Q: The target is a putative enzyme related to lactoylglutathione lyase, from Geodermatophilaceae, possibly a single domain of it: MTDVPKPFGMTLQVQVDDLERARRFFCLVLGRAPEFDPQGGDVLAWRVGDGETWLEVVGVTGPVRPLVTRVRFGIDDLNAARATVEAAGTPVSAATSLPGLARWADFTDPWGNQLGFYEVLDAG

The starting binder is a nanobody: QVQLQESGGGLVQPGGSLRLSCAASGDFTSSDIMGWYRQAPGHQRELVAVKASEGFENYTESVKGRFTISRDNARKMVYLQMNSLKPEDTAVYYCNALRFRRTKGENDYYDYWGQGTQVTVSS

A model of the two together, with the target as the first chain:
Amino acid sequence: MTDVPKPFGMTLQVQVDDLERARRFFCLVLGRAPEFDPQGGDVLAWRVGDGETWLEVVGVTGPVRPLVTRVRFGIDDLNAARATVEAAGTPVSAATSLPGLARWADFTDPWGNQLGFYEVLDAG
Amino acid sequence: QVQLQESGGGLVQPGGSLRLSCAASGDFTSSDIMGWYRQAPGHQRELVAVKASEGFENYTESVKGRFTISRDNARKMVYLQMNSLKPEDTAVYYCNALRFRRTKGENDYYDYWGQGTQVTVSS
């Protein structure tokens, strides 16, 4: 047997306790409405980038189990991304730089999920 | 406690425009996330537009390019400019404020809703 699974994408799930509050928060933070938004559903999803990577926001009825492993979204303008999260009422860390390579900043969303943004510098 | 009151609804012809206003009173702060929802008869309430205290907003797909949310924090006002109205926009429109509050205990956030204003687009 020579065929093995070849992953083409990823999904990342975070839990929230209220999808409508999360819709507003993530619509602002990610700058668009969710691409997956079934009526009556308990999941919203945003496609991240041009490939098959998705953020899934899952509504739960019990205690939220926050994502404790940091996940960062790649973006073109870290300063703008930080400003959006702060405008949405969530504190954001100062930018950390690896000079010539990347910058990143982190936040904890209102449900306790450990998230953030990174920016690749000068890809020549 | 925040109280929200919508105004500016009414009857308009297709293609027309309306500007909805939402007046906030009480503990309203510039850090609240403001939004507009609408509900047509027999349908669930749906998000129309959302705006942070500064600089960023988003819209449901069916209203992009036609509706604009804005806010005036000094006057505690939020607006929805609705252009190129269609019969499908007929609904009760509700103003909403979402506040995140970080207190040890519970309730990391609060929602506040207005009572709604009717928009009717009749052919």
């Amino acid at each position: 047997m020579t065929d093995v699974p070849k992953p083409f994408g990823m999904t990342l799930q975070v839990q929230v306790d209220d999808l409508e509050r999360a819709r507003r928060f993530f619509c602002l933070v990610l700058g668009r409405a969710p691409e997956f938004d079934p009526q009556g559903g308990d999941v919203l999803a945003w496609r991240v980038g041009d490939g098959e990577t998705w953020l899934e926001v899952v509504g739960v009825t019990g205690p939220v189990r926050p994502l404790v492993t940091r996940v960062r979204f790649g973006i073109d303008d870290l300063n703008a991304a930080r400003a959006t999260v702060e405008a949405a009422g969530t504190p954001v860390s100062a930018a950390t730089s690896l000079p010539g390579l990347a910058r990143w900043a982190d936040f904890t969303d209102p449900w306790g999920n450990q998230l953030g943004f990174y920016e690749v510098l000068d890809a020549g | 406690q925040v109280q929200l009151q919508e105004s500016g609804g009414g009857l308009v012809q297709p293609g027309g425009s309306l500007r909805l206003s939402c007046a906030a009173s009480g503990d309203f702060t510039s850090s609240d996330i403001m939004g507009w929802y609408r509900q047509a008869p027999g349908h669930q309430r749906e998000l129309v537009a959302v705006k942070a205290s500064e600089g960023f907003e988003n819209y449901t797909e069916s209203v992009k390019g036609r509706f604009t949310i804005s806010r005036d924090n000094a006057r505690k006002m939020v607006y929805l400019q609705m252009n190129s109205l269609k019969p499908e926009d007929t609904a009760v429109y509700y103003c909403n404020a979402l506040r995140f509050r970080r207190t040890k205990g519970e309730n990391d956030y609060y929602d506040y809703w207005g009572q709604g204003t009717q928009v009717t687009v009749s052919s």

Where is the site?

A: It spans the target's helical stretches from Glu20 to Leu28 and Thr84 to Ala88, plus nearby strand and loop residues. Every structure and effect here is predicted, and none comes from measurement. The starting nanobody has no reliable pose. All swaps are in the binder, and numbering runs sequentially along each chain.

Q: What is the expected outcome of swapping Leu98 to Phe, in CDR3?

A: Probably diminished binding. Neither version settles into a dependable pose, so contacts cannot explain the loss. Leu98 stays.

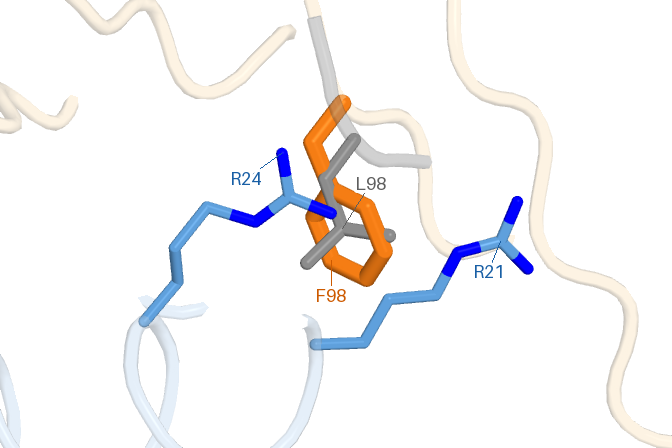
Leu98 to Phe near target Arg21 and Arg24, with the old side chain gray, the new one orange and target residues blue. Dashes in these pictures mark polar contacts in a single prediction; the text counts only contacts that most of the models share.

Q: Do Phe56 to Val in CDR2 and Arg102 to Thr in CDR3 leave affinity intact?

A: Predicted affinity actually increases. A pose emerges in which Val56 grazes target Leu28, Thr84 and Ala87, while Thr102 makes no lasting contact. This candidate cannot apportion the credit, and both swaps enter the parent sequence, the best design so far.

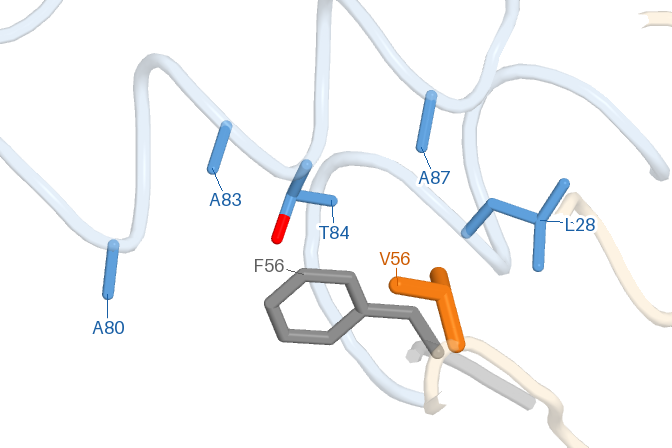
Phe56 to Val, with target Leu28, Thr84 and Ala87.

Q: Which way do Ser53 to Val and Glu57 to His, both in CDR2, shift affinity?

A: Downward; it likely drops sharply. Ser53 lightly touches target Ala87, and Glu57 brushes target Leu28. With both replaced, the pose becomes uncertain. Either could be responsible, and neither is kept.

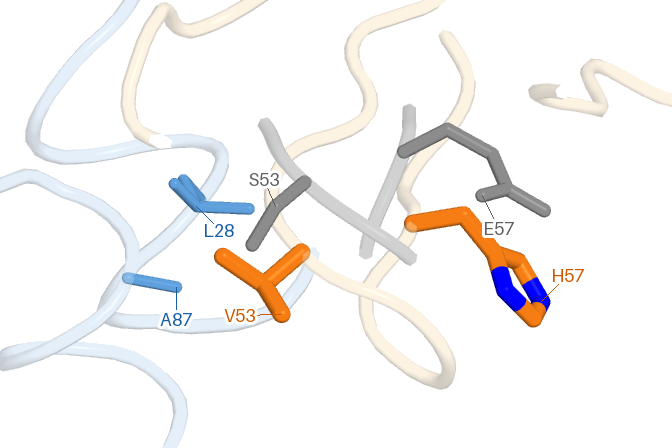
Ser53 to Val and Glu57 to His, with target Leu28 and Ala87.

Q: What is expected from Asn58 to His in CDR2 together with Leu98 to Tyr?

A: Probably much weaker binding. In the parent sequence, Asn58 hydrogen-bonds to the target backbone at Cys27 and Gly31 and rests against Arg32, while Leu98 lies against target Arg21 and Arg24. The candidate disturbs both patches, has no reliable pose and is dropped.

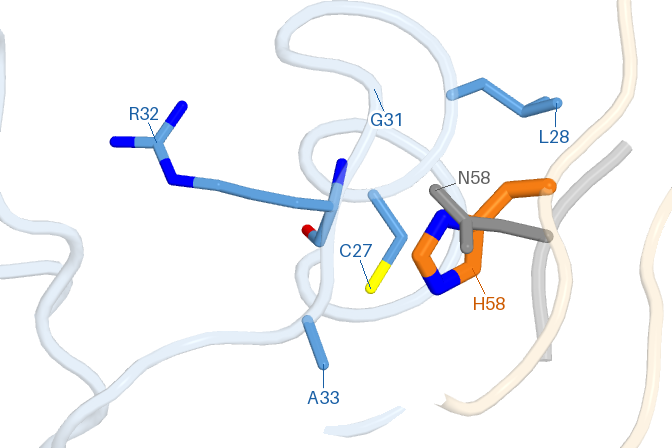
Asn58 to His, with target Cys27, Gly31 and Arg32.

Q: Does affinity survive Ser31 to Thr in CDR1 with Tyr59 to Arg in CDR2?

A: No, predicted affinity drops. Ser31 only skims target Ala87, as Tyr59 does target Ala33, yet the candidate lacks a convincing pose. Such faint contacts hardly explain that. The parent sequence stands.

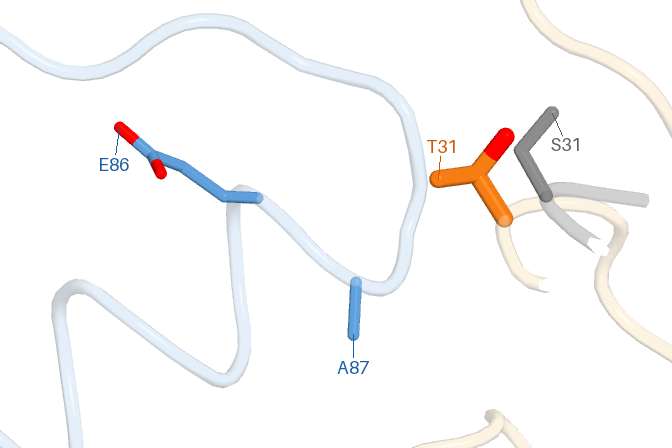
Ser31 to Thr, with target Glu86 and Ala87.

Q: In which direction does Leu98 to Asp move affinity?

A: Upward; it likely rises a great deal. Leucine merely lies against target Arg21 and Arg24, whereas aspartate keeps that packing and forms salt bridges with them. Its negative charge plausibly anchors CDR3 on this positive patch. The binder's Arg99 also gains a backbone hydrogen bond to Arg21, and its Phe100 settles against the same arginine. Asp98 is carried forward.

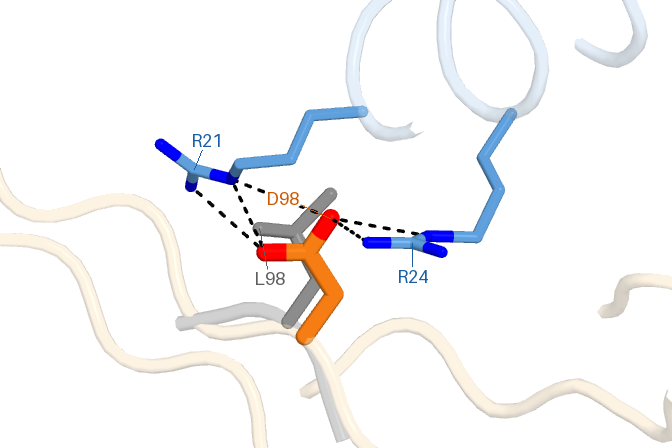
Leu98 to Asp, with target Arg21 and Arg24.

Q: What outcome is expected for Gly105 to Asp, in CDR3?

A: Probably unchanged binding. Neither residue stays in contact with the target, so this new charge has no apparent partner. Gly105 remains.

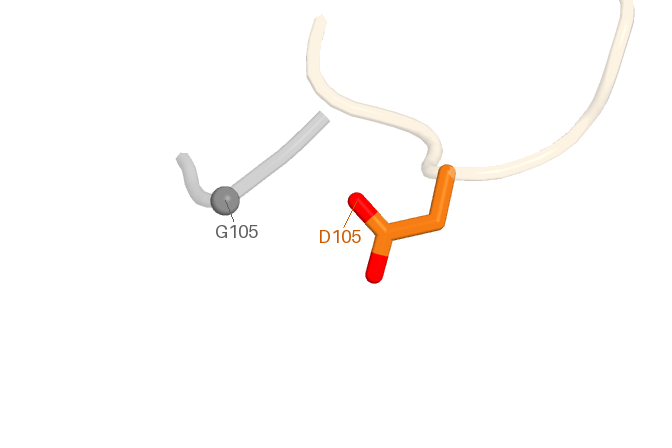
Gly105 to Asp, with the old binder laid onto the new pose and no target residue close enough to draw.

Q: Does Ser53 to Ile leave affinity intact?

A: No, it is predicted to fall. Isoleucine turns serine's light touch on target Ala87 into real packing, so the contacts alone do not explain the decline. A branched hydrophobic side chain may suit this loop position poorly, which would also fit the earlier pair containing Val53. Serine stays.

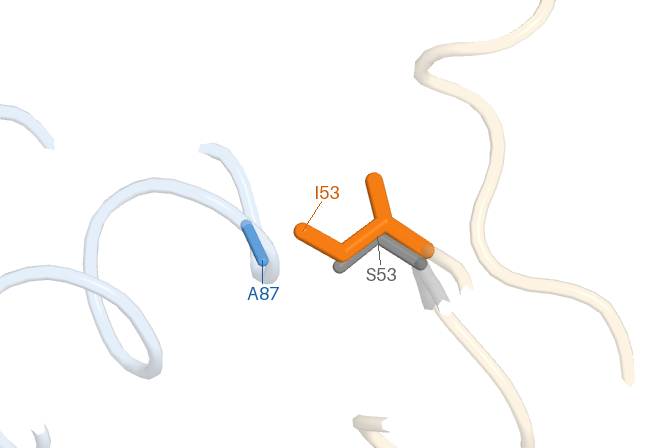
Ser53 to Ile, with target Ala87.

Q: Which way does Asp98 to Arg shift affinity?

A: Downward, and likely by a lot. The salt bridges to target Arg21 and Arg24 depend on an acid, and the candidate has no trustworthy pose. Repulsion between the new arginine and the target's own is a reasonable inference. Asp98 is retained.

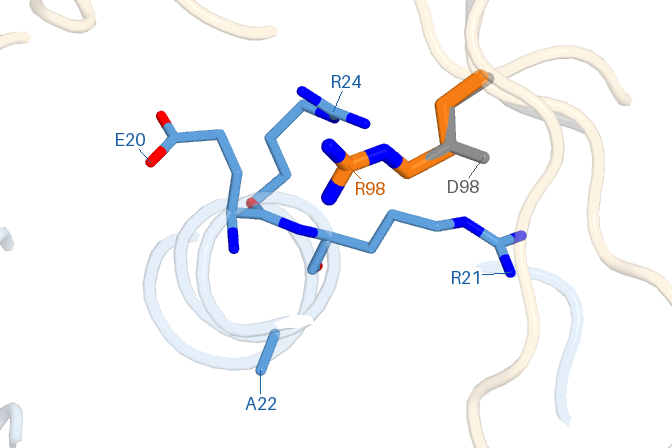
Asp98 to Arg, laid onto the earlier design's pose, with target Arg21 and Arg24.

Q: What is the expected outcome of Asn58 to Phe?

A: Probably improved binding. The hydrogen bonds to the target backbone at Cys27 and Gly31 go, but the ring keeps the packing against Cys27, Gly31 and Arg32 and extends it to Ala33. Those bonds appear dispensable when another side chain fits well. Elsewhere, binder Asp111 gains contact with target Arg21. Phe58 joins the parent sequence.

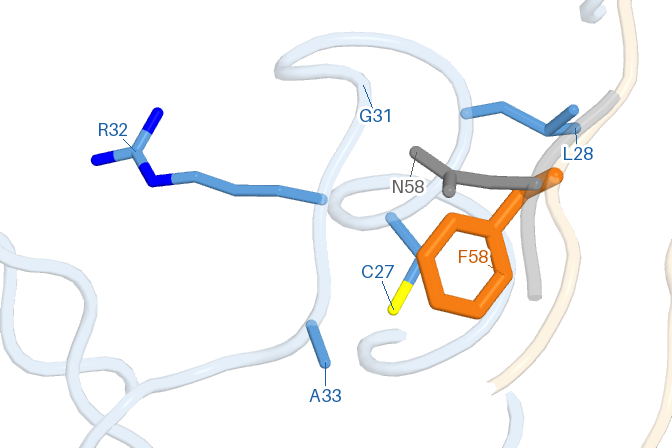
Asn58 to Phe, with target Cys27, Gly31, Arg32 and Ala33.

Q: Does affinity hold with Phe58 to Tyr and Asp98 to Phe together?

A: No, predicted affinity drops steeply, and the pose is no longer dependable. Tyrosine adds a hydroxyl to the ring lying against the target's Gly31 loop, while Phe98 cannot form salt bridges with target Arg21 and Arg24. The missing acid could be explanation enough, but Tyr58 is not tested alone. Both are discarded.

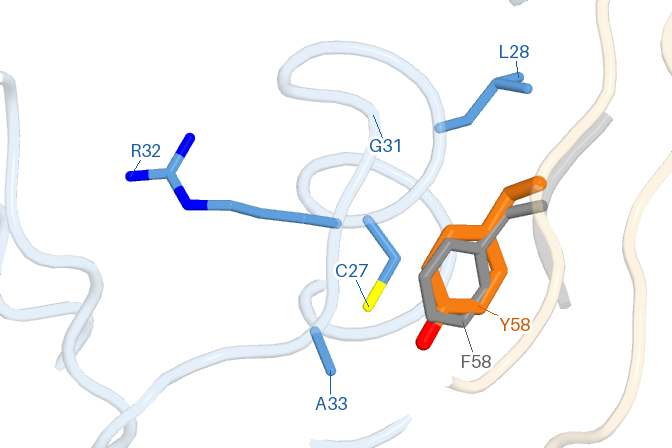
Phe58 to Tyr, with target Cys27, Gly31, Arg32 and Ala33.

Q: In which direction does Lys104 to Pro, in CDR3, move affinity?

A: Neither; it is likely about the same. The position has no steady target partner before or after, and the loop seems to tolerate a stiffer, uncharged residue. Lys104 stays.

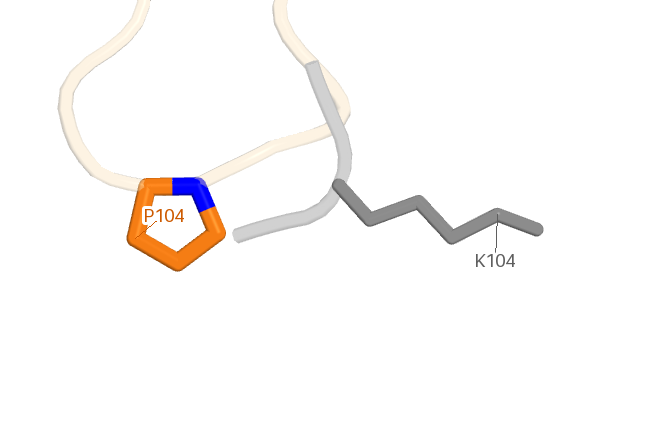
Lys104 to Pro, with the old binder laid onto the new pose and no target residue near enough to show.

Q: What is expected from Phe58 to Pro plus Asp111 to Gly in CDR3?

A: Probably greatly diminished binding. Phe58 covers target Cys27 and Gly31 to Ala33. Asp111 lies against target Arg21 and forms a salt bridge with Arg24, though it sits near the like-charged Asp18. Proline may distort the backbone, and glycine removes the acid; either could explain why no reliable pose remains. Neither is adopted.

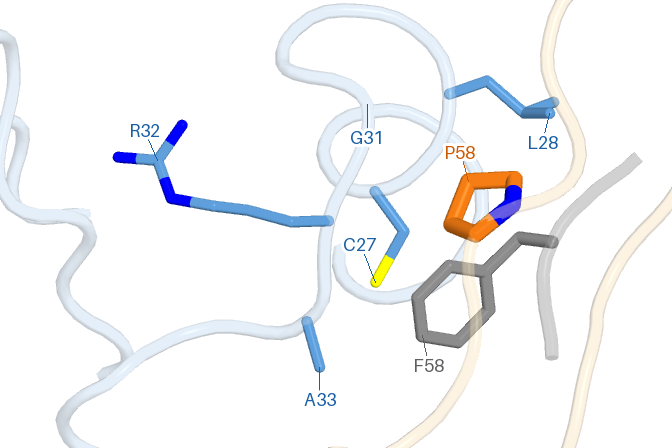
Phe58 to Pro, with target Cys27, Gly31, Arg32 and Ala33.

Q: Does Ala52 to Gly, in CDR2, leave affinity intact?

A: Yes, predicted affinity is essentially intact. Alanine's packing against target Ala87 gives way to glancing contacts with Leu28 and Ala87, while binder Ser53 gains a backbone-to-backbone hydrogen bond with Ala87. These changes may cancel. The parent sequence keeps Ala52.

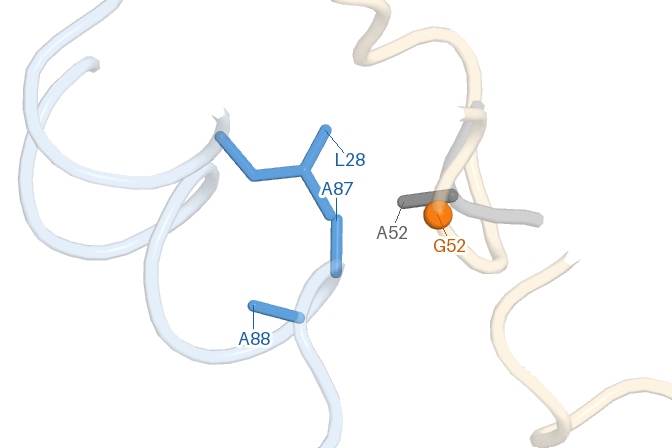
Ala52 to Gly, with target Leu28, Ala87 and Ala88.

Q: Which way does reverting Val56 to Phe shift affinity?

A: Downward; it likely drops. Valine sits against target Thr84 and Ala87. Phenylalanine also reaches Ala83, and binder Gln44 gains a hydrogen bond to the backbone of target Gly40, so lost contacts are not the explanation. The smaller residue may simply fit better, suggesting that Val56 contributed to the earlier paired gain. It stays.

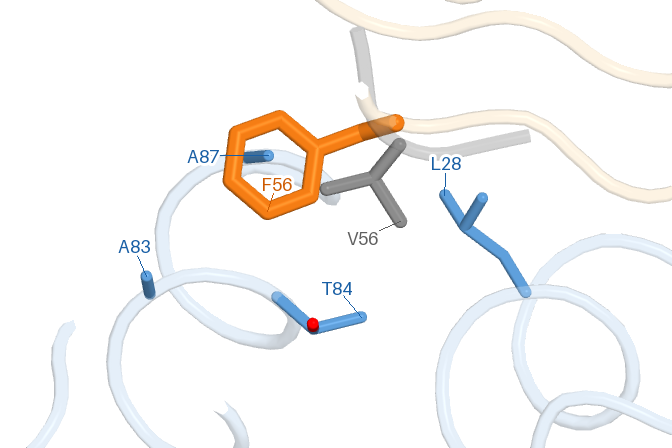
Val56 to Phe, with target Ala83, Thr84 and Ala87.

Q: What is the expected outcome of Phe58 to Leu?

A: Probably much weaker binding. Leucine still meets target Cys27, Gly31 and Arg32 but no longer reaches Ala33. That small difference hardly accounts for so large a fall, and hydrophobic character alone seems insufficient here. The swap is not kept.

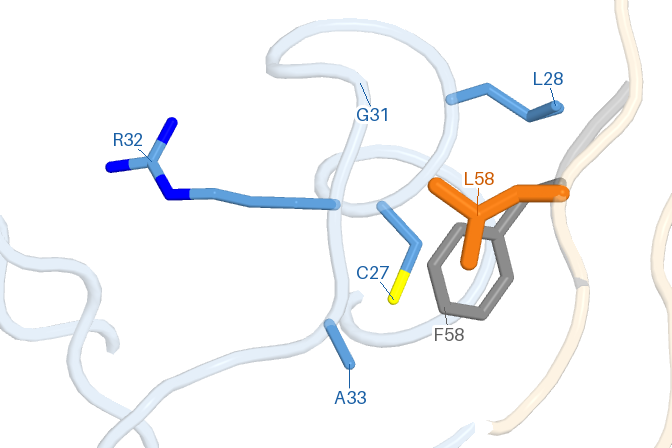
Phe58 to Leu, with target Cys27, Gly31, Arg32 and Ala33.

Q: Does Phe58 to Val leave affinity intact?

A: Predicted affinity actually increases. Valine also gives up target Ala33, but adds Leu28 to Cys27, Gly31 and Arg32. Its compact, branched shape may seat against the helix in a way that leucine's does not. Binder Ala52 gains packing with target Ala88, Asn96 with target Arg24, and Gln44 bonds to the target's Gly40 backbone. Meanwhile binder Val56 leaves target Thr84, and Phe100 leaves target Phe25. Val58 is carried forward.

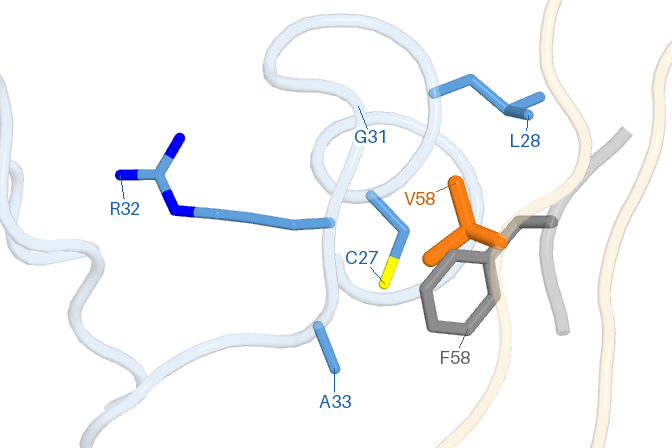
Phe58 to Val, with target Cys27, Leu28, Gly31 and Arg32.

Q: Which design comes out best overall?

A: The one with Val56, Val58, Asp98 and Thr102, which has a confident pose and is predicted to bind far better than the start: QVQLQESGGGLVQPGGSLRLSCAASGDFTSSDIMGWYRQAPGHQRELVAVKASEGVEVYTESVKGRFTISRDNARKMVYLQMNSLKPEDTAVYYCNADRFRTTKGENDYYDYWGQGTQVTVSS

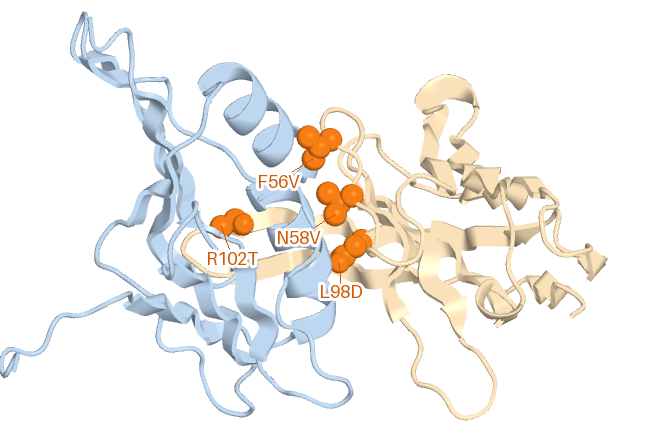
The whole final complex, with the target pale blue, the binder pale orange and side chains that differ from the start as orange spheres.

Q: What does this target want from a binder?

A: The predictions favor an acid at binder position 98, paired with target Arg21 and Arg24. Binder Asp111, Asn96, Tyr109 and the Arg99 backbone also engage this arginine patch, and Phe100 lies against target Arg21, Pro110 and Trp111. From the framework, Tyr37 hydrogen-bonds to target Glu20 and Arg24, and Leu47 meets target Arg23.

Beside that charged patch, they favor compact nonpolar residues. Binder Ile33, Val50, Ala52 and Val58 together cover target Leu28, Ala87 and Ala88, although Ile33 and Val50 are never varied. Shape appears decisive at 58, where valine does best, phenylalanine next and leucine poorly. Valine is also preferred at 56, and serine at 53.

The predictions argue against a positive or aromatic residue at 98, leucine at 58, phenylalanine at 56 and isoleucine at 53. The swaps at 104 and 105, away from the target, make little difference, and extra contacts alone do not guarantee better predicted binding.